Shaping a nanobody against a DUF2538 protein

The starting design is a nanobody of 123 residues, set against a largely helical patch on a DUF2538 domain-containing protein from Staphylococcaceae. All structures and binding outcomes here come from computer prediction, and none is measured.

Target sequence: MRKSYDKVTNIHEMMDNLEELIKNSNQPKIENEYFYLNHEHKELYLSLRSYFSESENNPSVDAACYITAIPEIYEVVNIFDHIFPLDWINHNGKLSDEFKKLRPHMQYIALAAAEASNIKFNTRPALSLGMDYWNIEQLKVFWQYTIIRRKNAM

Starting nanobody: QVQLVETGGGLVQAGGSLRLSCAASGSLRRIIFMGWFRQAPGKEREFVATINVDLGVEYYADSVKGRFTISRDNGKNMVYLQMHSLKPEDTAIYYCAASSGGPSSDPDDYDYWGQGTQVTVSS

Backbone model:
């Protein structure tokens, strides 16, 4: 039977890792110039990047951290049960209970990012739904995701 | 505009089953949720179930979970409510409703309404 996970302990580890990364930085980080919904989104993103260390060299993992770090999303998921930061969307081939708690604009953002990472469902494409639904702020979030996803493209 | 037409209501014995249908027509591009409400005499409209018509994500009132199933038709603008294990308390006029907003149990969040179909469950 699944038990409530110790999120407090895990987030403290993320914050400690973030502090270590900042201390070891020799240059301004490009991620300081990314668009964020708020300060909490930025803090969670940097923390998730530290937890998913593969993100440093894998734009797909990095961009997935950016999406799952959106505070409204982070609040409903237990990210530490997953290997890939968007795996929480899928439960046995179906959209998860966590996904169902989100409002439509966040569902479309998360699902569009998952589809770009080859996590697919038998639904209308989330990007086309988002294009008809997202406001400017939500468009900026998805645009920032695409930039991170393609950061190594020359 | 959107038009909603319900069918499938009727009289059924307690423990029985019915399937309601809602056909939507008109300008449906902005419709995200289609759902069912019901109203017993002298009472306010009560949320039953709603579904995201694009993603197929289903939402239910606690009073009907496990007994009712909402679904939609691929490529057509049909929404269904399959009702099982019906109780006299389920007796009501059932309305189809549509919304361009989020999932809501509040009737005020639904922009379009059908005429209703009567469901009567005899004991």
């Amino acid at each position: 039977m699944r038990k409530s996970y110790d999120k407090v302990t895990n987030i403290h580890e993320m914050m400690d890792n973030l502090e270590e990364l900042i201390k070891n930085s020799n240059q301004p980080k490009i991620e300081n110039e990314y668009f964020y919904l708020n300060h909490e989104h930025k803090e969670l993103y940097l923390s998730l990047r530290s937890y998913f260390s593969e993100s440093e060299n894998n734009p797909s993992v990095d961009a997935a951290c950016y999406i799952t770090a959106i505070p409204e999303i982070y609040e409903v998921v237990n990210i530490f049960d997953h290997i890939f930061p968007l795996d929480w969307i899928n439960h046995n081939g179906k959209l998860s209970d966590e996904f169902k708690k989100l409002r439509p604009h966040m569902q479309y953002i998360a699902l569009a990012a998952a589809e770009a990472s080859n996590i697919k469902f038998n639904t209308r494409p989330a990007l086309s739904l988002g294009m008809d639904y997202w406001n400017i702020e939500q468009l900026k979030v998805f645009w920032q995701y695409t930039i991170i996803r393609r950061k190594n493209a020359m | 505009q959107v038009q909603l037409v319900e069918t499938g209501g009727g009289l059924v014995q307690a423990g029985g089953s019915l399937r309601l249908s809602c056909a939507a027509s008109g300008s449906l591009r902005r419709i995200i949720f289609m759902g069912w409400f019901r109203q017993a005499p002298g009472k306010e409209r009560e949320f039953v179930a709603t579904i995201n018509v694009d993603l197929g994500v289903e939402y239910y009132a606690d009073s009907v979970k496990g007994r009712f199933t909402i679904s939609r038709d691929n490529g057509k603008n049909m929404v269904y409510l399959q009702m099982h294990s019906l109780k006299p308390e389920d007796t009501a006029i059932y309305y189809c409703a549509a919304s361009s907003g989020g999932p809501s149990s509040d009737p005020d969040d639904y922009d379009y309404w059908g005429q209703g179909t009567q469901v009567t469950v005899s004991s």

Residues are numbered sequentially along each chain, without an antibody numbering scheme. In CDR1, R29 forms a salt bridge with target D132, I32 rests on target Y133, and F33 lies against target P104, as does P103 of CDR3. In CDR2, N52 hydrogen-bonds to target Y108, while D54 pairs with target R124 and touches L129. Binder L55 nestles among target F99, Y108, T123 and L129. Beside it, V57 leans on target K100, and Y59 hydrogen-bonds to the K100 backbone and to target Q107.

Each candidate adds a few edits to the template, the best design so far, and is compared with it. Edits always refer to the nanobody.

What happens with F33G and Y59L? Computed binding goes down, and the starting design remains the template. Glycine removes the ring that covers target P104, and leucine has no hydroxyl to offer the target's K100 backbone or Q107. The candidate has no reliable pose, and either loss could be responsible.

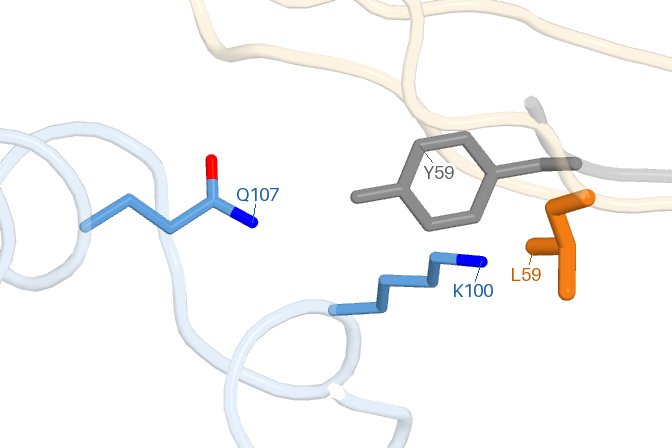
Y59L beside target K100 and Q107, with the old side chain in gray, the new one in orange and the target's residues in blue. Only one of the repeated predictions is pictured each time, with dashes for its possible hydrogen bonds; the discussion ignores those that don't recur across predictions.

How do N52I and L55Q fare? The pair scores below the template and is set aside. Isoleucine cannot keep the hydrogen bond from position 52 to target Y108, and glutamine brings a polar amide to the mostly greasy surroundings of binder L55. Both are plausible costs, but the model gives no dependable placement to inspect.

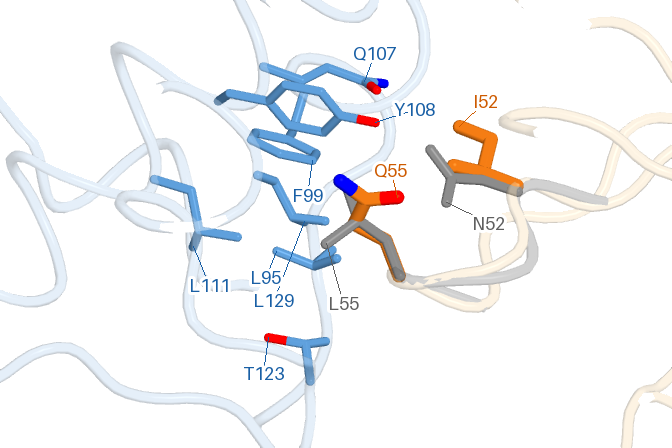
L55Q and N52I, laid onto the template's pose, near target F99, Y108, T123 and L129.

What do N52Q and V57L do? Predicted affinity is higher, and this candidate becomes the template. Where valine reaches only target K100, the longer leucine also meets L95 and F99, which suggests better hydrophobic burial. Binder Q52 gives up the hydrogen bond and just grazes target Q107 and Y108.

Other contacts shift too. Binder I32 reaches target P104, L55 trades target L129 for Q107, and the E58 backbone bonds to target K100. The R29 salt bridge and the contact made by binder P103 disappear. Leucine is the more obvious source of the gain, though neither edit is tested alone.

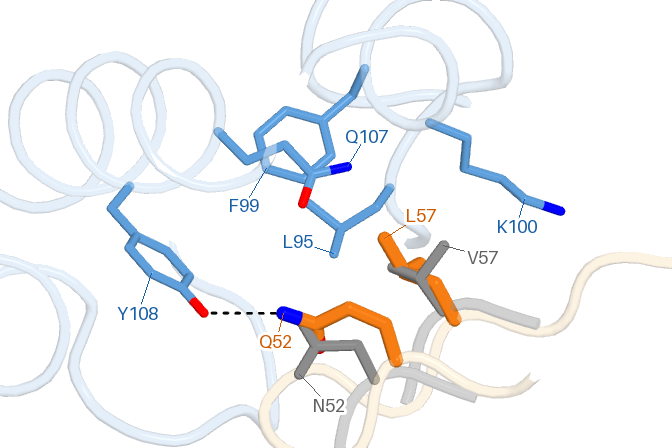
V57L and N52Q with target L95, F99, K100, Q107 and Y108.

Where do Q52L, D54H and L57I lead? The modelled interface deteriorates sharply, and the edits are dropped. Position 52 loses its amide, histidine removes the negative charge facing target R124, and isoleucine branches closer to the backbone, which may spoil the fit against target L95 and F99. With no trustworthy pose, these effects cannot be separated.

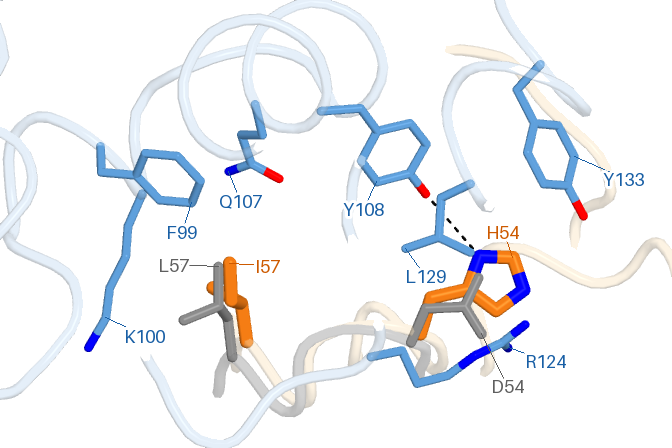
L57I and D54H near target F99, K100, R124 and L129.

What comes of E58W and Y59Q? Computed binding falls a long way, so the template stands. Binder E58 holds target K100 through its backbone, which tryptophan could do in principle, though its bulk may disturb the loop. Glutamine can form hydrogen bonds, but lacks the reach of Y59 toward target Q107 and the ring that lies on K100. No convincing complex emerges.

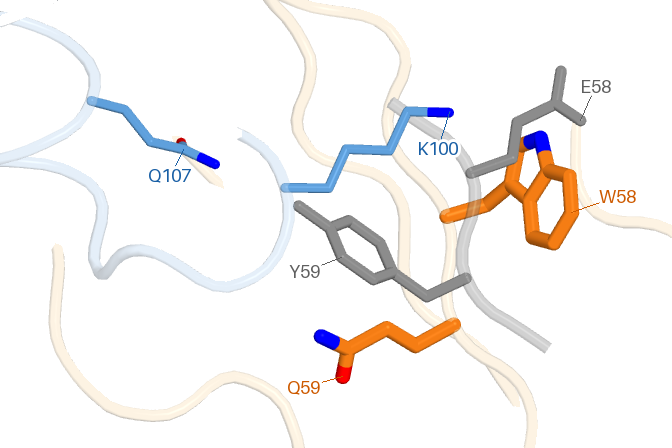
Y59Q and E58W beside target K100 and Q107.

How does the design respond to Q52A and L55G? It scores far below the template, which is kept. Binder Q52 makes only light contact at this stage, whereas L55 fills the space among target F99, Q107, Y108 and T123. Emptying that space is the likelier cost, although the edits come together and the pose is uncertain.

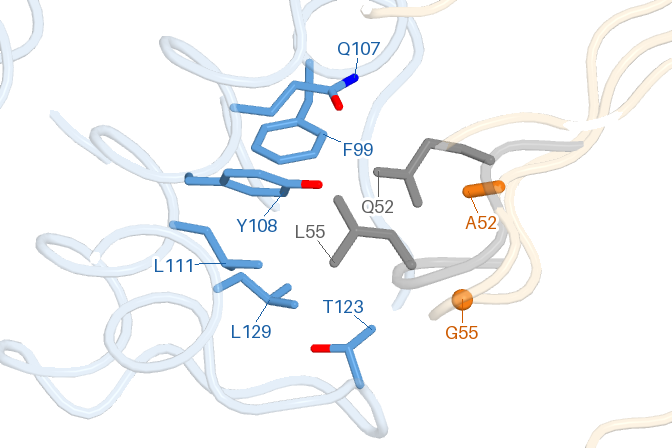
L55G and Q52A, laid onto the template's pose, near target F99, Q107, Y108 and T123.

What is the effect of F33L and L55F? They are predicted to impair binding severely and are not kept. Both positions stay hydrophobic, yet the model finds no firm way to dock the nanobody. Shape may matter as much as greasiness: leucine offers target P104 no flat face, and a rigid ring may crowd target F99 and Y108.

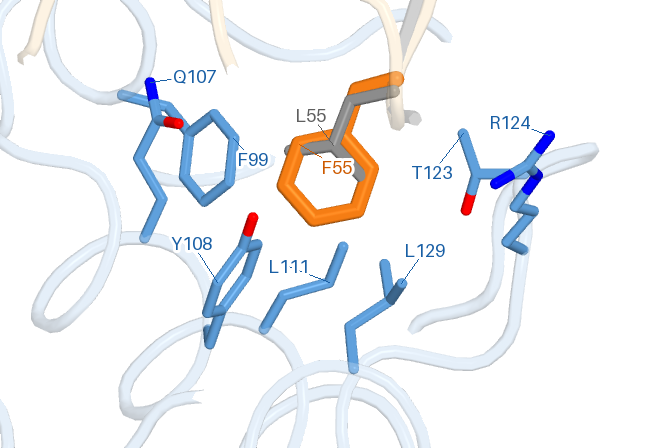
L55F among target F99, Q107, Y108 and T123.

What changes with D54N and P107A? Computed binding goes up, and both edits enter the template. Binder N54 replaces the salt bridge to target R124 with hydrogen bonds to R124 and Y108, while still touching L129. An amide can donate as well as accept, which may suit this spot better than a charge does. The bridge from binder R29 to target D132 also returns. Position 107 has no lasting target contact before or after, though an indirect effect on CDR3 is possible.

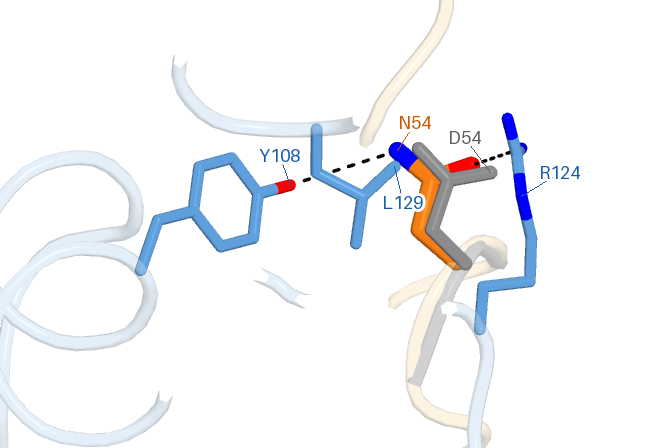
D54N with target Y108, R124 and L129.

How about S99D and D109Y? Predicted affinity is essentially unchanged, and the template stays as it is. Neither CDR3 position engages the target steadily, with the old side chains or the new, which probably explains why such different chemistry has so little effect.

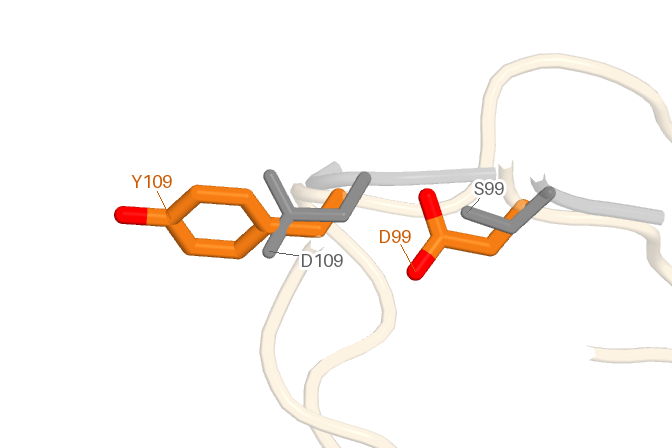
S99D and D109Y, with no target residue close enough to be drawn.

What follows from E58D, P103Y and S104E? The modelled interface improves, making this the new template. Binder P103 has no stable contact by now, but tyrosine in its place lies against target R103, and aromatic rings pair well with arginine's flat, charged end. Binder D58 keeps the backbone bond to target K100, and position 104 still makes no steady contact. The tyrosine is a reasonable explanation, but the gain belongs to the edits as a group.

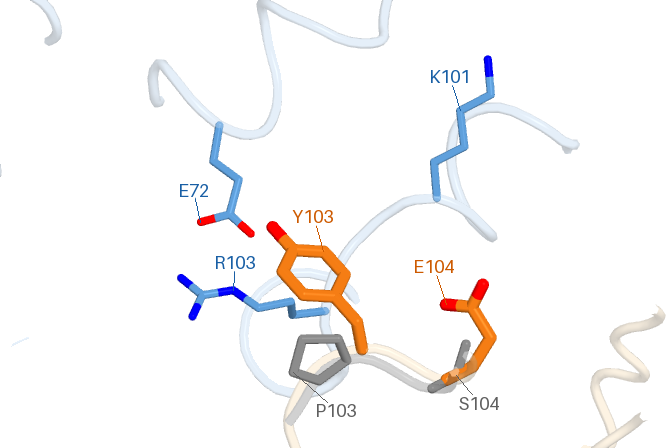
P103Y and S104E near target E72, K101 and R103.

How do R30Y and I32L compare with the template? Their predicted affinity is lower, and they are left out. In the template, binder R30 hydrogen-bonds to the backbone of target D132, a residue that tyrosine only brushes. Leucine at 32 meets target P104 and Y133 just as isoleucine does, so the lost bond is the more visible cost.

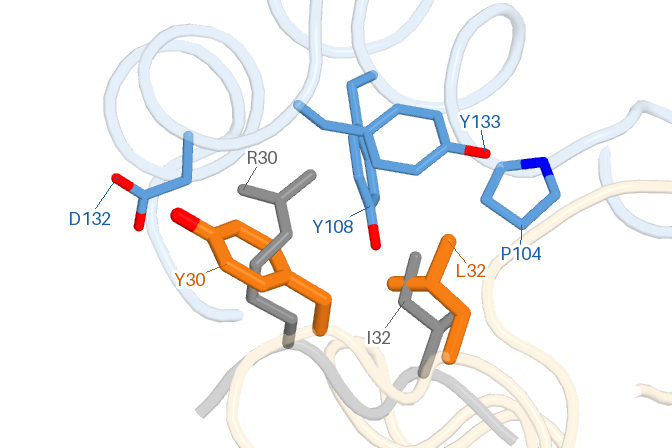
I32L and R30Y with target P104, Y108, D132 and Y133.

What do F33W, L55R and G101D bring? Computed binding drops steeply, and none is carried forward. Binder L55 now touches target L111 as well as F99, Q107, Y108 and T123, and arginine would put a charge in that pocket, close to the positive target R124. Tryptophan enlarges the ring at target P104, and aspartate restricts a flexible CDR3 position that has no regular contact. The pose is too uncertain to assign blame.

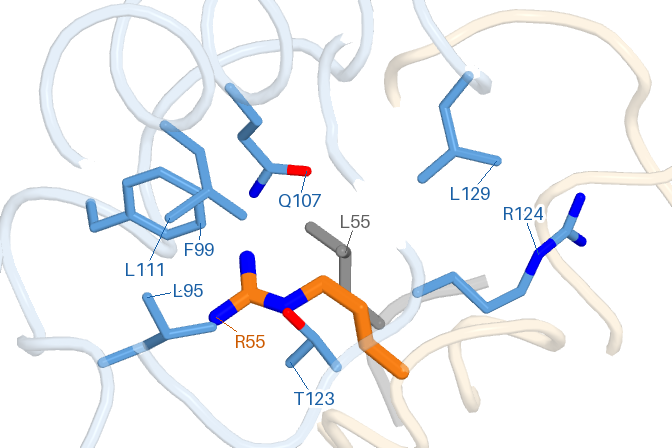
L55R, laid onto the template's pose, near target F99, L111, T123 and R124.

What happens with Q52S, D58W and G102I? This set scores well below the template and is discarded, with no credible pose. Binder Q52 hydrogen-bonds to target Q107 and Y108 in the current template, a distance serine may be too short to span. Tryptophan again adds bulk where the backbone binds target K100, and isoleucine may not fit where G102 skims target R103 and P104.

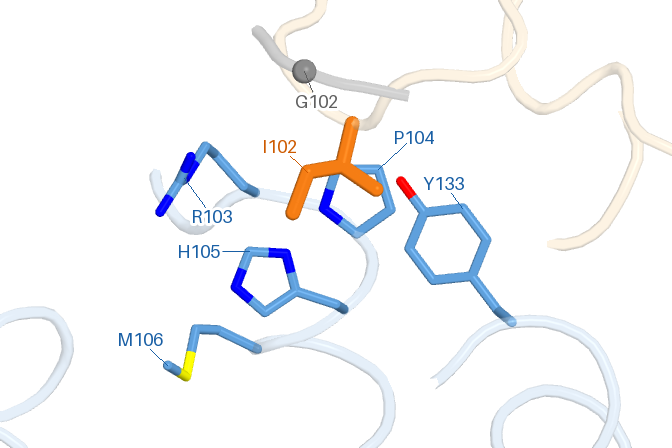
G102I, laid onto the template's pose, near target R103, P104, H105 and Y133.

How do R29E and F33M turn out? They are predicted to impair binding greatly, so the template holds. Reversing the charge at 29 breaks the salt bridge and sets an acid near target D132, leaving a backbone hydrogen bond to target Y133 instead. Methionine still touches target P104, but binder L55 loses target Q107 and L57 loses target L95. Charge repulsion is a likely contributor, and the missing ring may add to it.

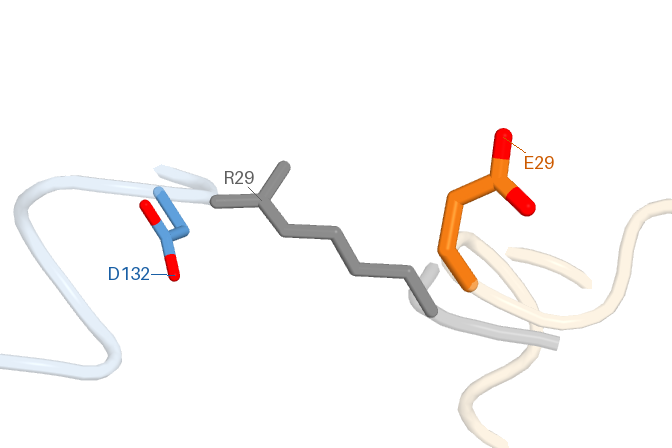
R29E beside target D132.

What results from Y59H, S100I and Y103W? The modelled interface deteriorates badly, and the edits are abandoned. Histidine is shorter than tyrosine and may fail to reach the target's K100 backbone and Q107. Tryptophan changes the ring facing target R103, while binder S100 has no persistent contact to lose. Without a settled pose, the cause stays open.

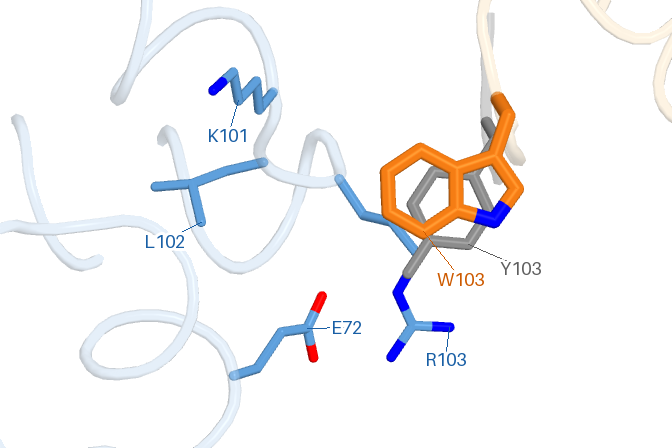
Y103W near target E72, K101, L102 and R103.

What do N54G and G101A do? Computed binding goes down, and the template is retained. Glycine cannot make the amide's hydrogen bonds to target Y108 and R124, and it only skirts R124 and L129. Binder Q52 loses its bond to Y108 as well. Binder L55 picks up target L129 and A101 lightly meets target Y133, apparently too little to make up for the weakened polar network.

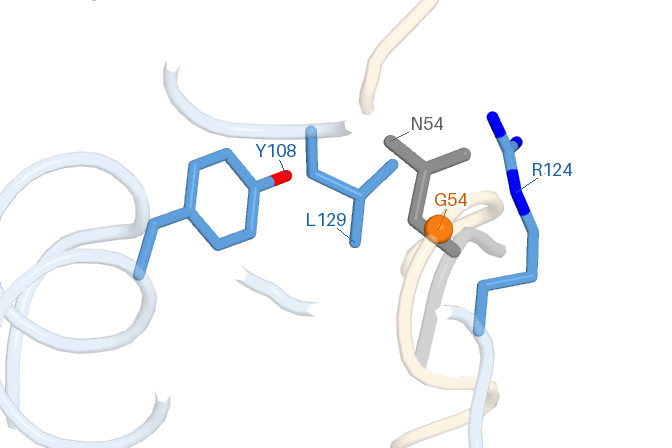
N54G with target Y108, R124 and L129.

Where do R30S, I32F and L57Y leave the design? Predicted affinity is much lower, and the template is unchanged. Serine loses the bond to the target D132 backbone, though binder R29 takes it up and also leans on target Y133. Phenylalanine at 32 adds target H105, and tyrosine at 57 trades target F99 for packing and a hydrogen bond with Q107.

Meanwhile binder F33 leaves target P104, D58 loses its bond to target K100, and Y59 loses its bond to target Q107. The larger rings seem to win contacts by displacing their neighbours.

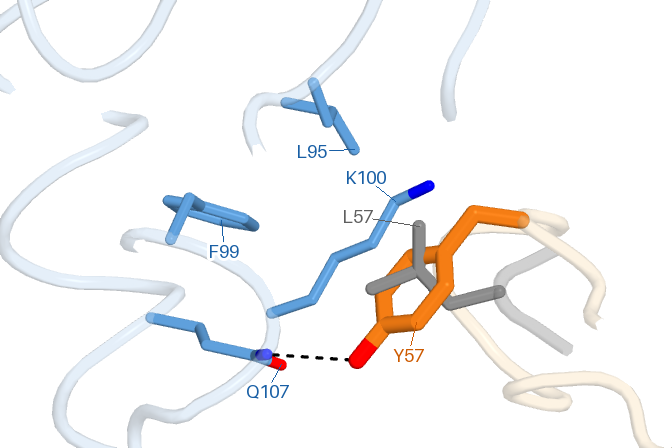
L57Y with target L95, F99, K100 and Q107.

The best design overall carries N52Q, D54N, V57L, E58D, P103Y, S104E and P107A. It scores far above the starting design, and its interface is modelled with confidence.

Final nanobody: QVQLVETGGGLVQAGGSLRLSCAASGSLRRIIFMGWFRQAPGKEREFVATIQVNLGLDYYADSVKGRFTISRDNGKNMVYLQMHSLKPEDTAIYYCAASSGGYESDADDYDYWGQGTQVTVSS

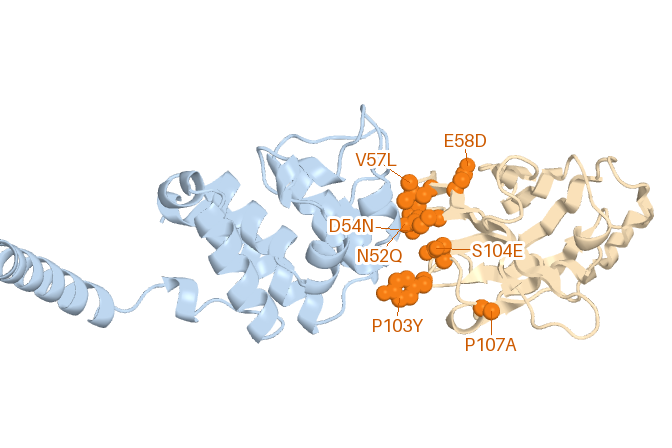
The whole final complex, with the target in pale blue, the binder in pale orange and the side chains that differ from the start as orange spheres.

What does this target want from a binder? Since edits arrive in groups, the preferences at single positions are inferences. The predictions favor a CDR2 with leucine at 55, among target F99, Y108 and L111, and leucine at 57, against target L95, F99 and K100. Around this hydrophobic core they favor amides, with Q52 bonding to target Q107 and Y108, and N54 to target Y108 and R124. Binder Y59 supplies a ring and a hydroxyl for target K100 and Q107, beside a small acidic residue at 58 whose backbone holds K100.

In CDR1, they favor arginines at 29 and 30 for target D132, isoleucine at 32 against target P104 and Y133, and phenylalanine at 33 over P104. CDR3 contributes mainly a tyrosine at 103 against target R103, while binder positions 99 and 109 appear tolerant.

The predictions disfavor a polar, charged, aromatic or missing side chain at 55, an acid at 29, tryptophan at 58, and extra rings at 32 and 57. Every candidate that replaces F33, L55 or Y59 scores below its template, so these are the residues to preserve first.